# Fitting a nanobody to an acidic surface with hydrophobic patches

A surface that mixes carboxylates with greasy side chains poses two chemical problems. Its acidic groups need water, hydrogen bond donors or positive charges, while its nonpolar patches need partners of matching shape. Here a nanobody faces such a site on a regulator of ribonuclease activity B domain-containing protein from Balneolales.

Target sequence: MKAINDKGFYPDFGYRPAEPERPIVFYIELYEESSAYYLAARLQKEHWEVNVMPAGSCWILLAHALASPDQQTISDLCDYLSDLSEFYGGSFKRWELNSLS

Starting nanobody: QVQLVESGGGLVRPGGSLRLSCAASGSFKFILFMGWYRQAPGKQRELVARIYPDDKTRYADSVKGRFTISRDNAKNAVYLQMNSLKPEDTAVYYCNALIRGRGFSDYWGQGTQVTVSS

Co-folded model of the target and the binder:
């Protein structure tokens, strides 16, 4: 468990001791239905599993993927999805580990 | 299995130039970005430069105008041209990439030393 407690990385070889990849879900809010489906199509091309559902006056896009639960990896994915969401007129909201695996 | 292999570090005088190279090898589906971090003795690791698949770039303020990141998609490689080097650029430079294999992970090279000294 040492790798998770470090704020850095392990530069000994071209790799780091890996935490097992975990199912992670990312939540994105879109304010137009077409924007939600355009973003979903873009993410599907990048091999994300996506679901879009209405939520009152907006649409929620769920993006699922396996990922290393390392702080760096999660932060990088959040930054990527936040930038991409903004491009499509949406907003990245949160992420969570999928406890159902 | 993904590996990042770096090269190009060394010793240079202030005002000199170096070019770092990094190539990703192995089996993977997609690279979300590649770039470099650096870490000087006694300091925290910092992002130096990053390039995305659409060639959008991001630089640390301290290197803007002096460093240029570029990529070669055919080789899955990234390059950092470092000009007008200063003693404060002295650090170990690490190649970094966020890559989709079965899932997403950050990958890191072993690091290459850059030393700027008169």
């Amino acid at each position: 468990m040492k790798a998770i407690n470090d704020k850095g990385f392990y530069p000994d070889f071209g790799y780091r001791p890996a935490e097992p990849e975990r199912p992670i879900v990312f939540y994105i809010e879109l304010y137009e239905e077409s924007s939600a489906y355009y973003l979903a199509a873009r993410l599907q091309k990048e091999h994300w599993e996506v679901n879009v559902m209405p939520a009152g006056s907006c649409w929620i896009l769920l993006a699922h993927a396996l990922a290393s639960p390392d702080q760096q990896t999660i932060s990088d994915l959040c930054d990527y999805l936040s930038d991409l969401s903004e491009f499509y007129g949406g907003s990245f909201k949160r992420w969570e580990l999928n406890s159902l695996s | 299995q993904v590996q990042l292999v770096e090269s190009g570090g060394g010793l240079v005088r202030p005002g000199g130039s170096l070019r770092l190279s990094c190539a990703a090898s192995g089996s993977f589906k997609f690279i979300l970005f590649m770039g470099w971090y650096r870490q000087a003795p006694g300091k925290q690791r910092e992002l130096v430069a990053r390039i995305y698949p659409d060639d959008k770039t991001r630089y640390a303020d301290s290197v803007k105008g002096r460093f240029t990141i570029s990529r070669d998609n055919a080789k899955n490689a990234v390059y950092l041209q470092m000009n007008s080097l200063k003693p404060e650029d002295t650090a170990v430079y690490y190649c970094n990439a966020l890559i989709r294999g079965r899932g997403f992970s950050d990958y890191w090279g072993q690091g290459t030393q850059v030393t700027v000294s008169s």

Nothing here is measured in a lab: both the structures and the effect assigned to each change are computed predictions. Residues are numbered sequentially along each chain, without an antibody numbering scheme.

In the starting model, the nanobody's CDR3 loop lies along the target's strand at A65 to A67. CDR1 touches the target's E46, H47, D76 and Y80, CDR2 forms a salt bridge with its D76, and framework residues meet its Q72. Every replacement is in the nanobody, and each mutant is built on and compared with the reference, the best design so far.

## F33->E/R100->Q

This pair is predicted to bind far more weakly. In the reference, F33 of CDR1 packs against the target's D76, and R100 of CDR3 rests on the target's H47 and hydrogen bonds to its backbone. The mutant has no reliable pose. Placing a glutamate beside an aspartate could cause repulsion, but the two replacements cannot be judged separately.

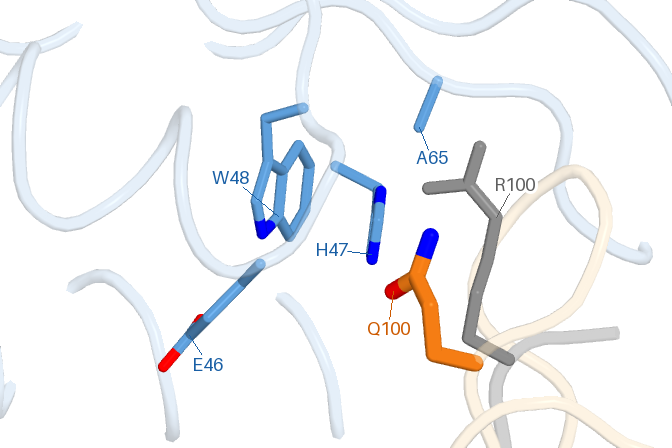
R100->Q, overlaid on the earlier pose near the target's E46, H47 and W48, with the old side chain gray, the new one orange and target residues blue. Throughout, dashed lines are the polar contacts of just the one model drawn; a bond that most other predictions lack is treated as absent in the text.

## F30->Y/L98->Y

Introducing these two tyrosines is expected to hurt badly. F30 of CDR1 originally lies against the target's E46, and L98 of CDR3 against its helical residues D76 and L77. No dependable arrangement emerges for the mutant. A rigid ring may not fit the leucine's space, although either replacement could be responsible.

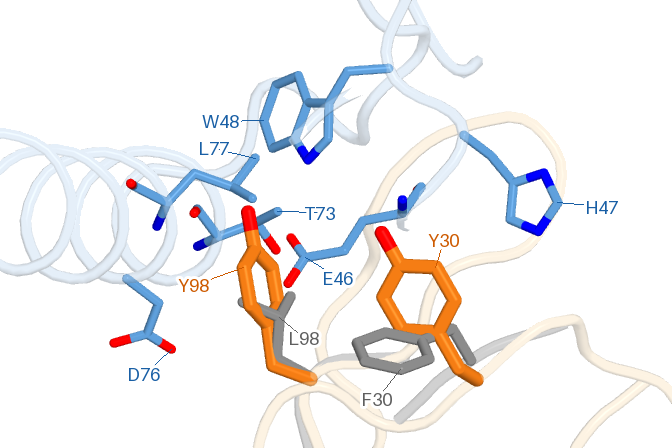
F30->Y/L98->Y, overlaid on the earlier pose beside the target's E46, H47, D76 and L77.

## R102->W/S105->W

Two tryptophans in CDR3 are predicted to impair binding. They replace R102, which packs on the target's L66, and S105, which hydrogen bonds to its S68. The new contacts are too uncertain to read. Bulky rings may be poor substitutes for polar side chains so near the target's acidic E21.

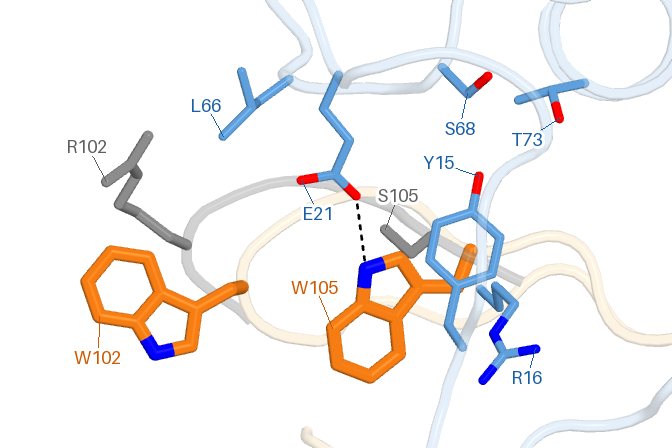
R102->W/S105->W with the target's E21, L66 and S68.

## G103->D/S105->F

Binding is predicted to weaken sharply, and the model settles on no trustworthy pose. In the reference, the backbone of G103 hydrogen bonds to the target's E21. Aspartate would bring a like charge to that spot, while phenylalanine lacks the hydroxyl with which S105 reaches the target's S68. Either could contribute.

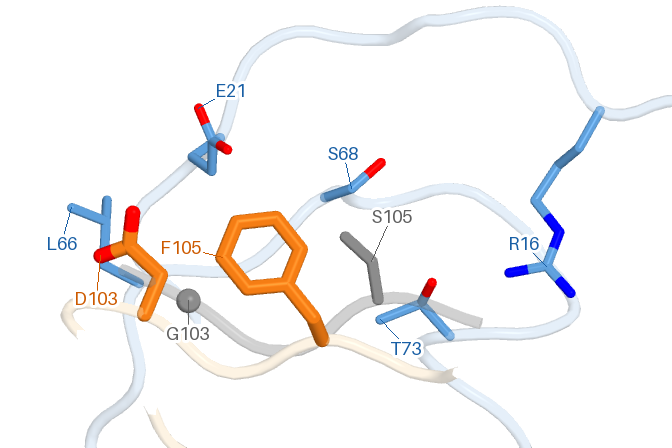
G103->D/S105->F near the target's E21, L66 and S68.

## F33->W

This single replacement is predicted to weaken binding. W33 packs on the target's D76 just as phenylalanine does, but two CDR3 contacts disappear: L98 with the target's D76, and D106 with its Q72. The larger ring appears to disturb its neighbours without gaining a partner.

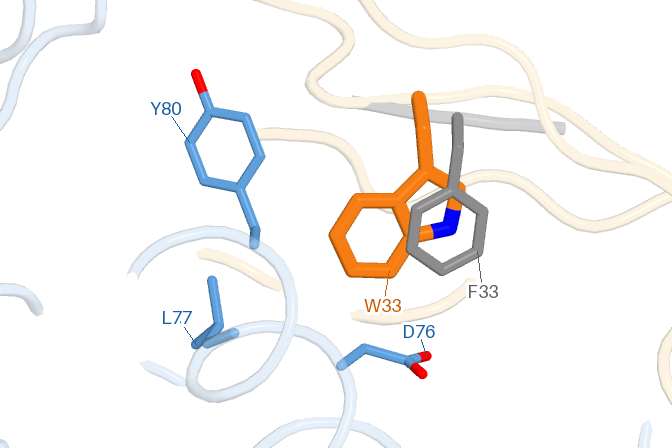
F33->W beside the target's D76, L77 and Y80.

## G103->S/F104->L

The mutant is predicted to bind more weakly. F104 fills a hydrophobic patch formed by the target's W48, A65, A67 and L77, and pairs its backbone with the target's L66 and S68. Leucine keeps only W48, L77 and the L66 pairing. S103 hydrogen bonds to the target's E21 and touches its L66.

The pose shifts, and the nanobody's Y52 and D54 gain polar contacts with the target's D83 and R42, while S105 and D106 lose hydrogen bonds. Poorer filling of the patch is a plausible cause, though the serine may share the blame.

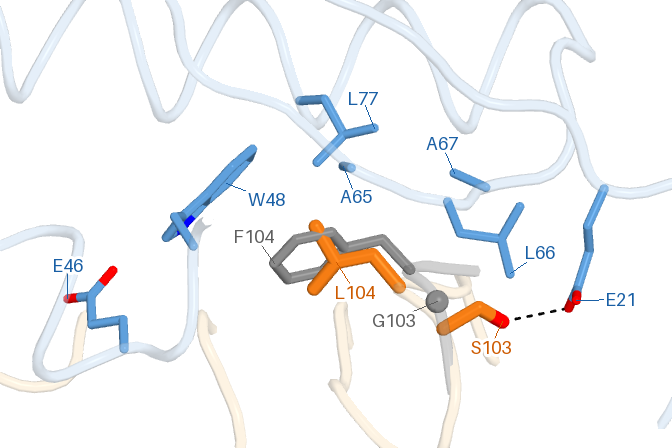
G103->S/F104->L among the target's E21, W48, A65, L66, A67 and L77.

## L32->E/L98->Y

These replacements are expected to hurt, and they leave the pose unresolved. L32 of CDR1 normally packs on the target's Y80, a contact that suits a hydrocarbon better than a carboxylate. L98->Y, at the target's D76 and L77, has now appeared in two weakened mutants, which casts suspicion on it without isolating it.

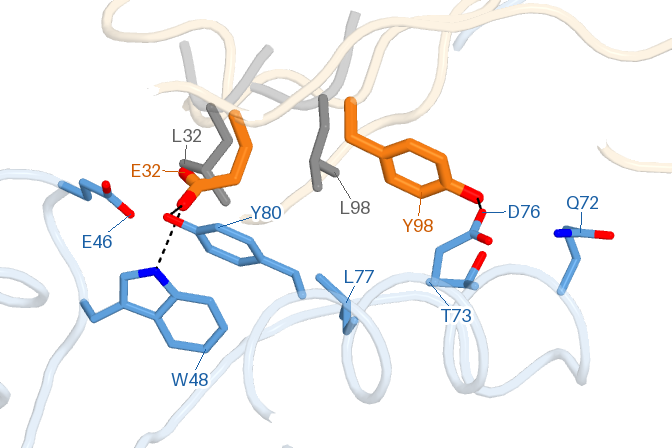
L32->E/L98->Y near the target's D76, L77 and Y80.

## S105->L

Leucine alone at this CDR3 position is predicted to impair binding. It cannot reproduce the serine's hydrogen bond to the target's S68, and no convincing pose is found. Together with the tryptophan and phenylalanine mutants, this suggests that the polar surroundings are a poor home for a hydrophobic side chain.

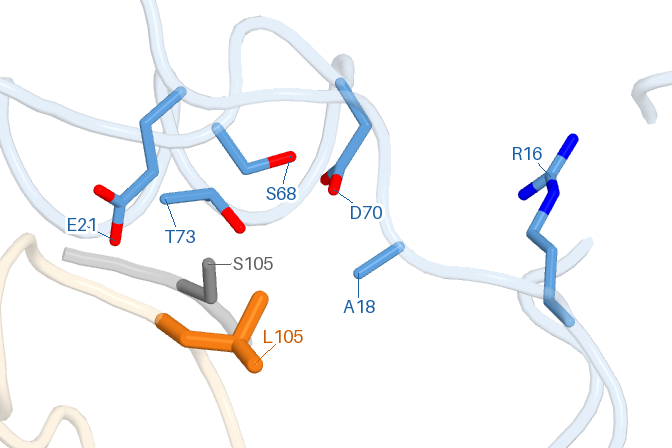
S105->L beside the target's A18, E21 and S68.

## F33->H/F104->K

Much weaker binding is predicted, with no reliable geometry. Histidine puts a smaller, more polar ring where F33 meets the target's D76. Lysine brings a charge to the position that fills the target's W48 patch. Burying that charge would probably be costly, but the histidine's share is unknown.

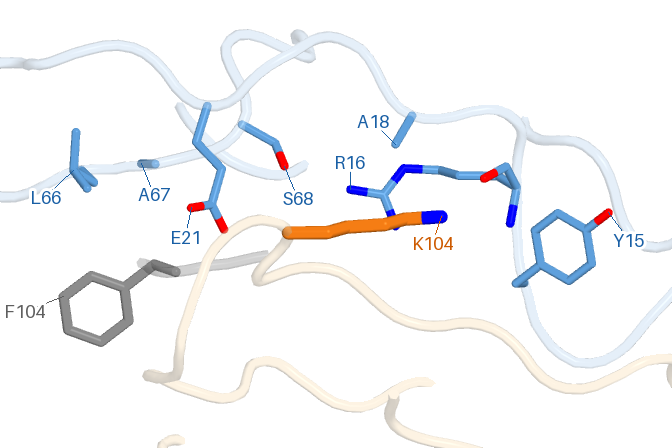
F104->K, overlaid on the earlier pose near the target's L66, A67 and S68.

## R100->T

Predicted binding is essentially unchanged. Threonine still packs on the target's H47 but gives up arginine's hydrogen bond to that residue's backbone. In a shifted pose, the nanobody's L32, F33 and Y52 gain contacts, while its Y37, L98 and G103 each lose one. The arginine seems dispensable, perhaps because these changes offset each other. The reference keeps R100.

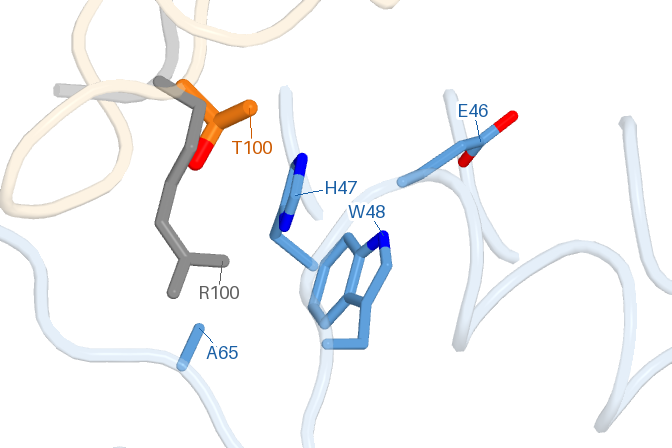
R100->T next to the target's E46, H47 and W48.

## R102->I

This replacement is expected neither to help nor to hurt. Arginine packs on the target's L66, whereas isoleucine only grazes L66 and E21. The nanobody's S105 switches its hydrogen bond from the target's S68 to E21. Packing at position 102 apparently contributes little, and the replacement is not kept.

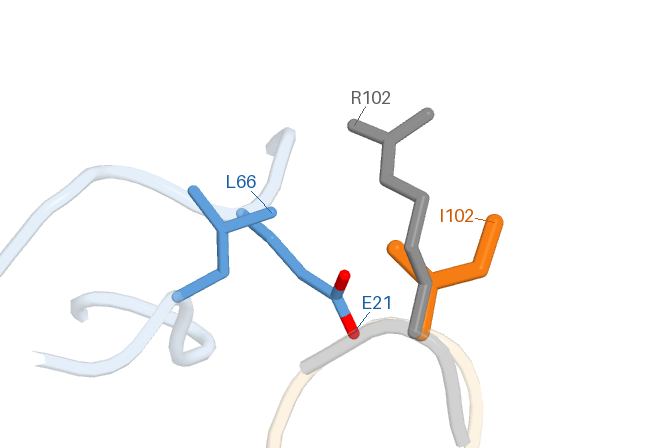
R102->I with the target's E21 and L66.

## F30->H/D106->K

The pair is predicted to weaken binding. H30 preserves the contact with the target's E46. D106 of CDR3 sits uncomfortably near the target's D76, but it also packs on the target's Q72 and makes several hydrogen bonds with T73. Lysine turns the repulsion into a salt bridge, yet merely packs on T73.

The pose moves, and the nanobody's Y37 and W108 lose the target's Q72, while L98 loses its D76. One new charge pair may not repay a disrupted network, although the histidine could also matter.

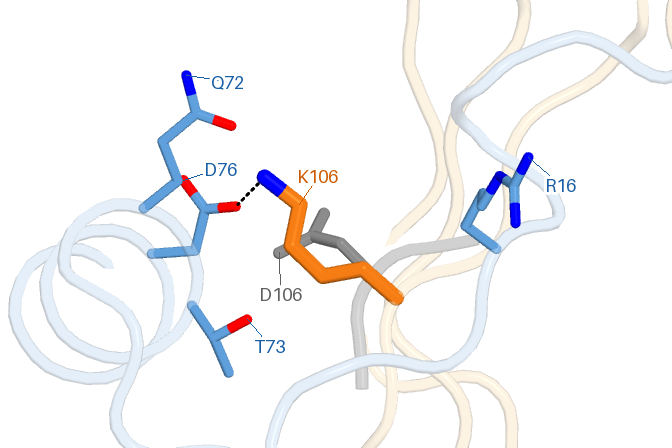
D106->K beside the target's Q72, T73 and D76.

## F30->Y/R50->K

This mutant is predicted to bind more tightly and becomes the reference. Y30 still packs on the target's E46 and adds a hydrogen bond to its backbone. In CDR2, K50 maintains the salt bridge that arginine makes with the target's D76. As the pose adjusts, the nanobody's R100 also bonds to the E46 backbone, and S105 lets go of the target's S68.

The added hydrogen bonds may explain the gain, but neither replacement earns the credit alone. Tyrosine is evidently acceptable at position 30 here, which points further toward L98->Y as the trouble in their earlier pairing.

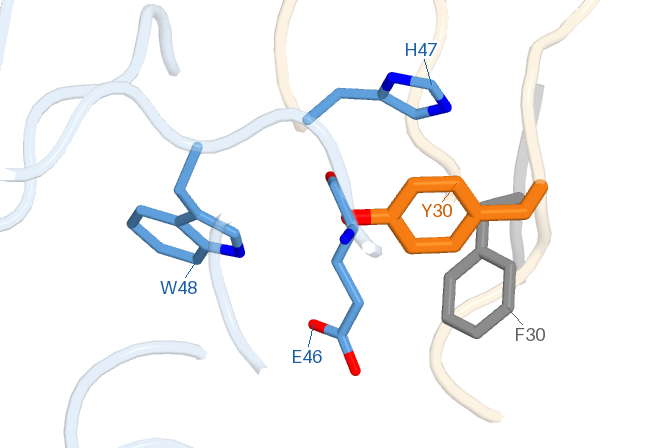
F30->Y near the target's E46, H47 and W48.

## F104->Y/D106->L

Against the new reference, these changes are expected to hurt. Y104 retains the backbone pairing and most of the hydrophobic patch but loses the target's L77. L106 packs on the target's Q72 and T73 without aspartate's hydrogen bonds. The shifted pose gains a few contacts elsewhere, while the nanobody's R100 loses the target's E46 and H47. Removing a like charge is not enough here, possibly because useful polar bonds go with it.

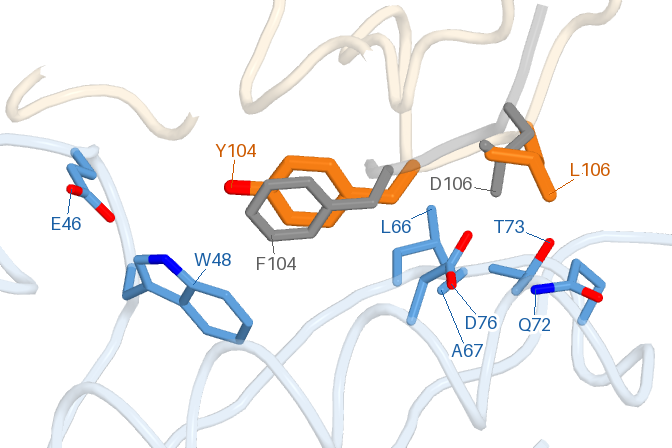
F104->Y/D106->L among the target's W48, A67, Q72, T73 and D76.

## Y52->F

Removing this CDR2 hydroxyl leaves predicted binding about the same. Y52 has no consistent target contact in the reference, and phenylalanine only brushes the target's Y80. The hydroxyl seems to have little to do in this pose, and the reference stays as it is.

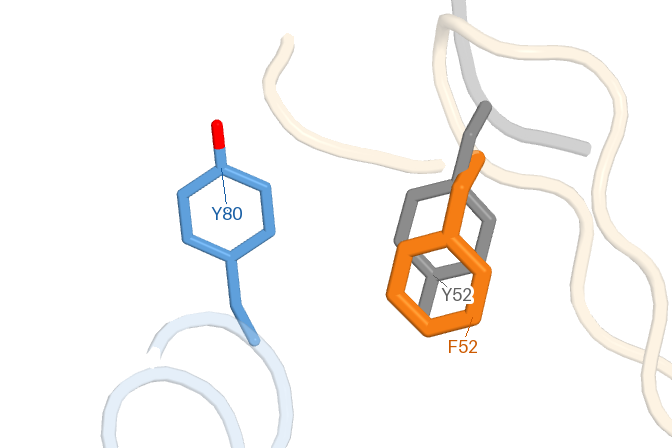
Y52->F beside the target's Y80.

## F104->R

Arginine here is predicted to impair binding severely. The phenylalanine's contacts with the target's W48, A65, A67 and L77 give way to an undetermined pose. This mutant isolates position 104 and supports the reading of the earlier lysine: however acidic the wider surface, this patch seems unsuited to a charge.

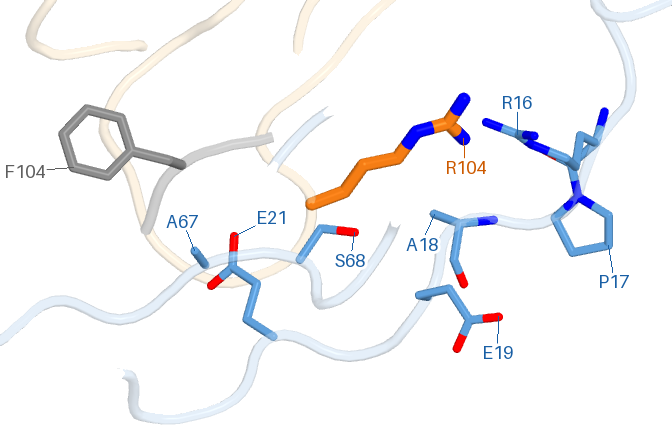
F104->R, overlaid on the earlier pose near the target's E21, A67 and S68.

## S105->R

This replacement is predicted to strengthen binding greatly, and it is carried forward. In the reference, serine makes only glancing contact with the target's E21, S68 and T73. Arginine forms a salt bridge with E21, hydrogen bonds to the backbone of the target's E19, and both packs on and hydrogen bonds to S68.

The position therefore has room for a long side chain. The hydrophobic ones tried earlier probably lack the charge and multiple donors that suit this acidic loop.

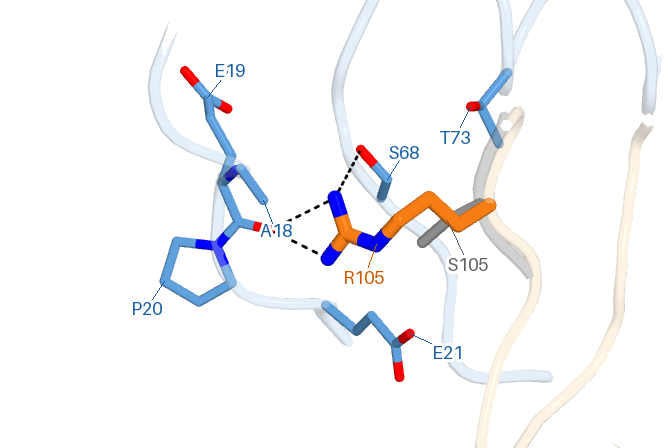
S105->R with the target's E19, E21 and S68.

## F104->W/D106->N

The pair is predicted to improve binding and joins the reference. W104 covers the target's W48, A67 and L77, losing A65 but keeping both backbone pairings. N106 still packs on the target's Q72 and hydrogen bonds to T73. Its amide also bonds to the target's D76, which aspartate would repel.

The nanobody's Y30 gains the target's H47, while Y30 and R100 lose their bonds to the E46 backbone and L98 loses D76. A broad ring and a neutral amide plausibly outweigh these losses, but their individual contributions are unknown.

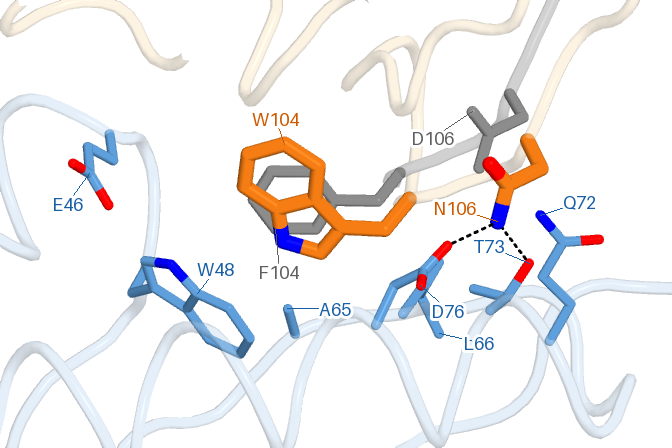
F104->W/D106->N among the target's W48, L66, Q72, T73 and D76.

## What this target wants from a binder

The best design carries F30->Y/R50->K/F104->W/S105->R/D106->N. It has a confidently modelled interface and is predicted to bind far more tightly than the starting nanobody.

Final nanobody: QVQLVESGGGLVRPGGSLRLSCAASGSFKYILFMGWYRQAPGKQRELVAKIYPDDKTRYADSVKGRFTISRDNAKNAVYLQMNSLKPEDTAVYYCNALIRGRGWRNYWGQGTQVTVSS

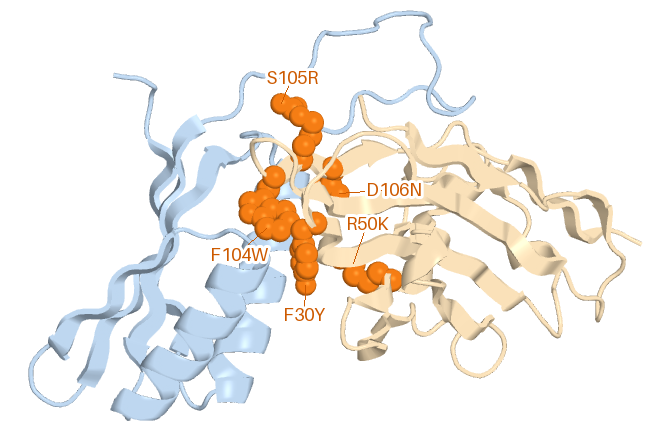
The whole final complex, with the target pale blue, the nanobody pale orange and the side chains that differ from the start as orange spheres.

The predictions favor three neighbouring CDR3 residues with distinct chemistry. Position 104 takes phenylalanine or tryptophan against the target's W48, A67 and L77, with its backbone paired to L66 and S68. Position 105 takes arginine to reach the target's E19, E21 and S68, the clearest gain from a single replacement. At 106, the favored design has a small neutral amide that bonds to the target's T73 and D76.

Around this core, the favored nanobody keeps Y30 against the target's E46 and H47, L32 against Y80, and L98 against L77, with F33 and a positive charge at 50 facing D76. In CDR2, its D54 and R58 form salt bridges with the target's R42 and D83, though neither is tested by replacement. Nanobody positions 52, 100 and 102 tolerate the single replacements tried.

The predictions argue against a charge at 104, a hydrophobic side chain at 105 and a larger ring at 33. Less firmly, since the evidence comes from paired changes, they disfavor tyrosine at 98, new carboxylates at 32, 33 or 103, and replacements at 106 that abandon the hydrogen bonds to the target's T73.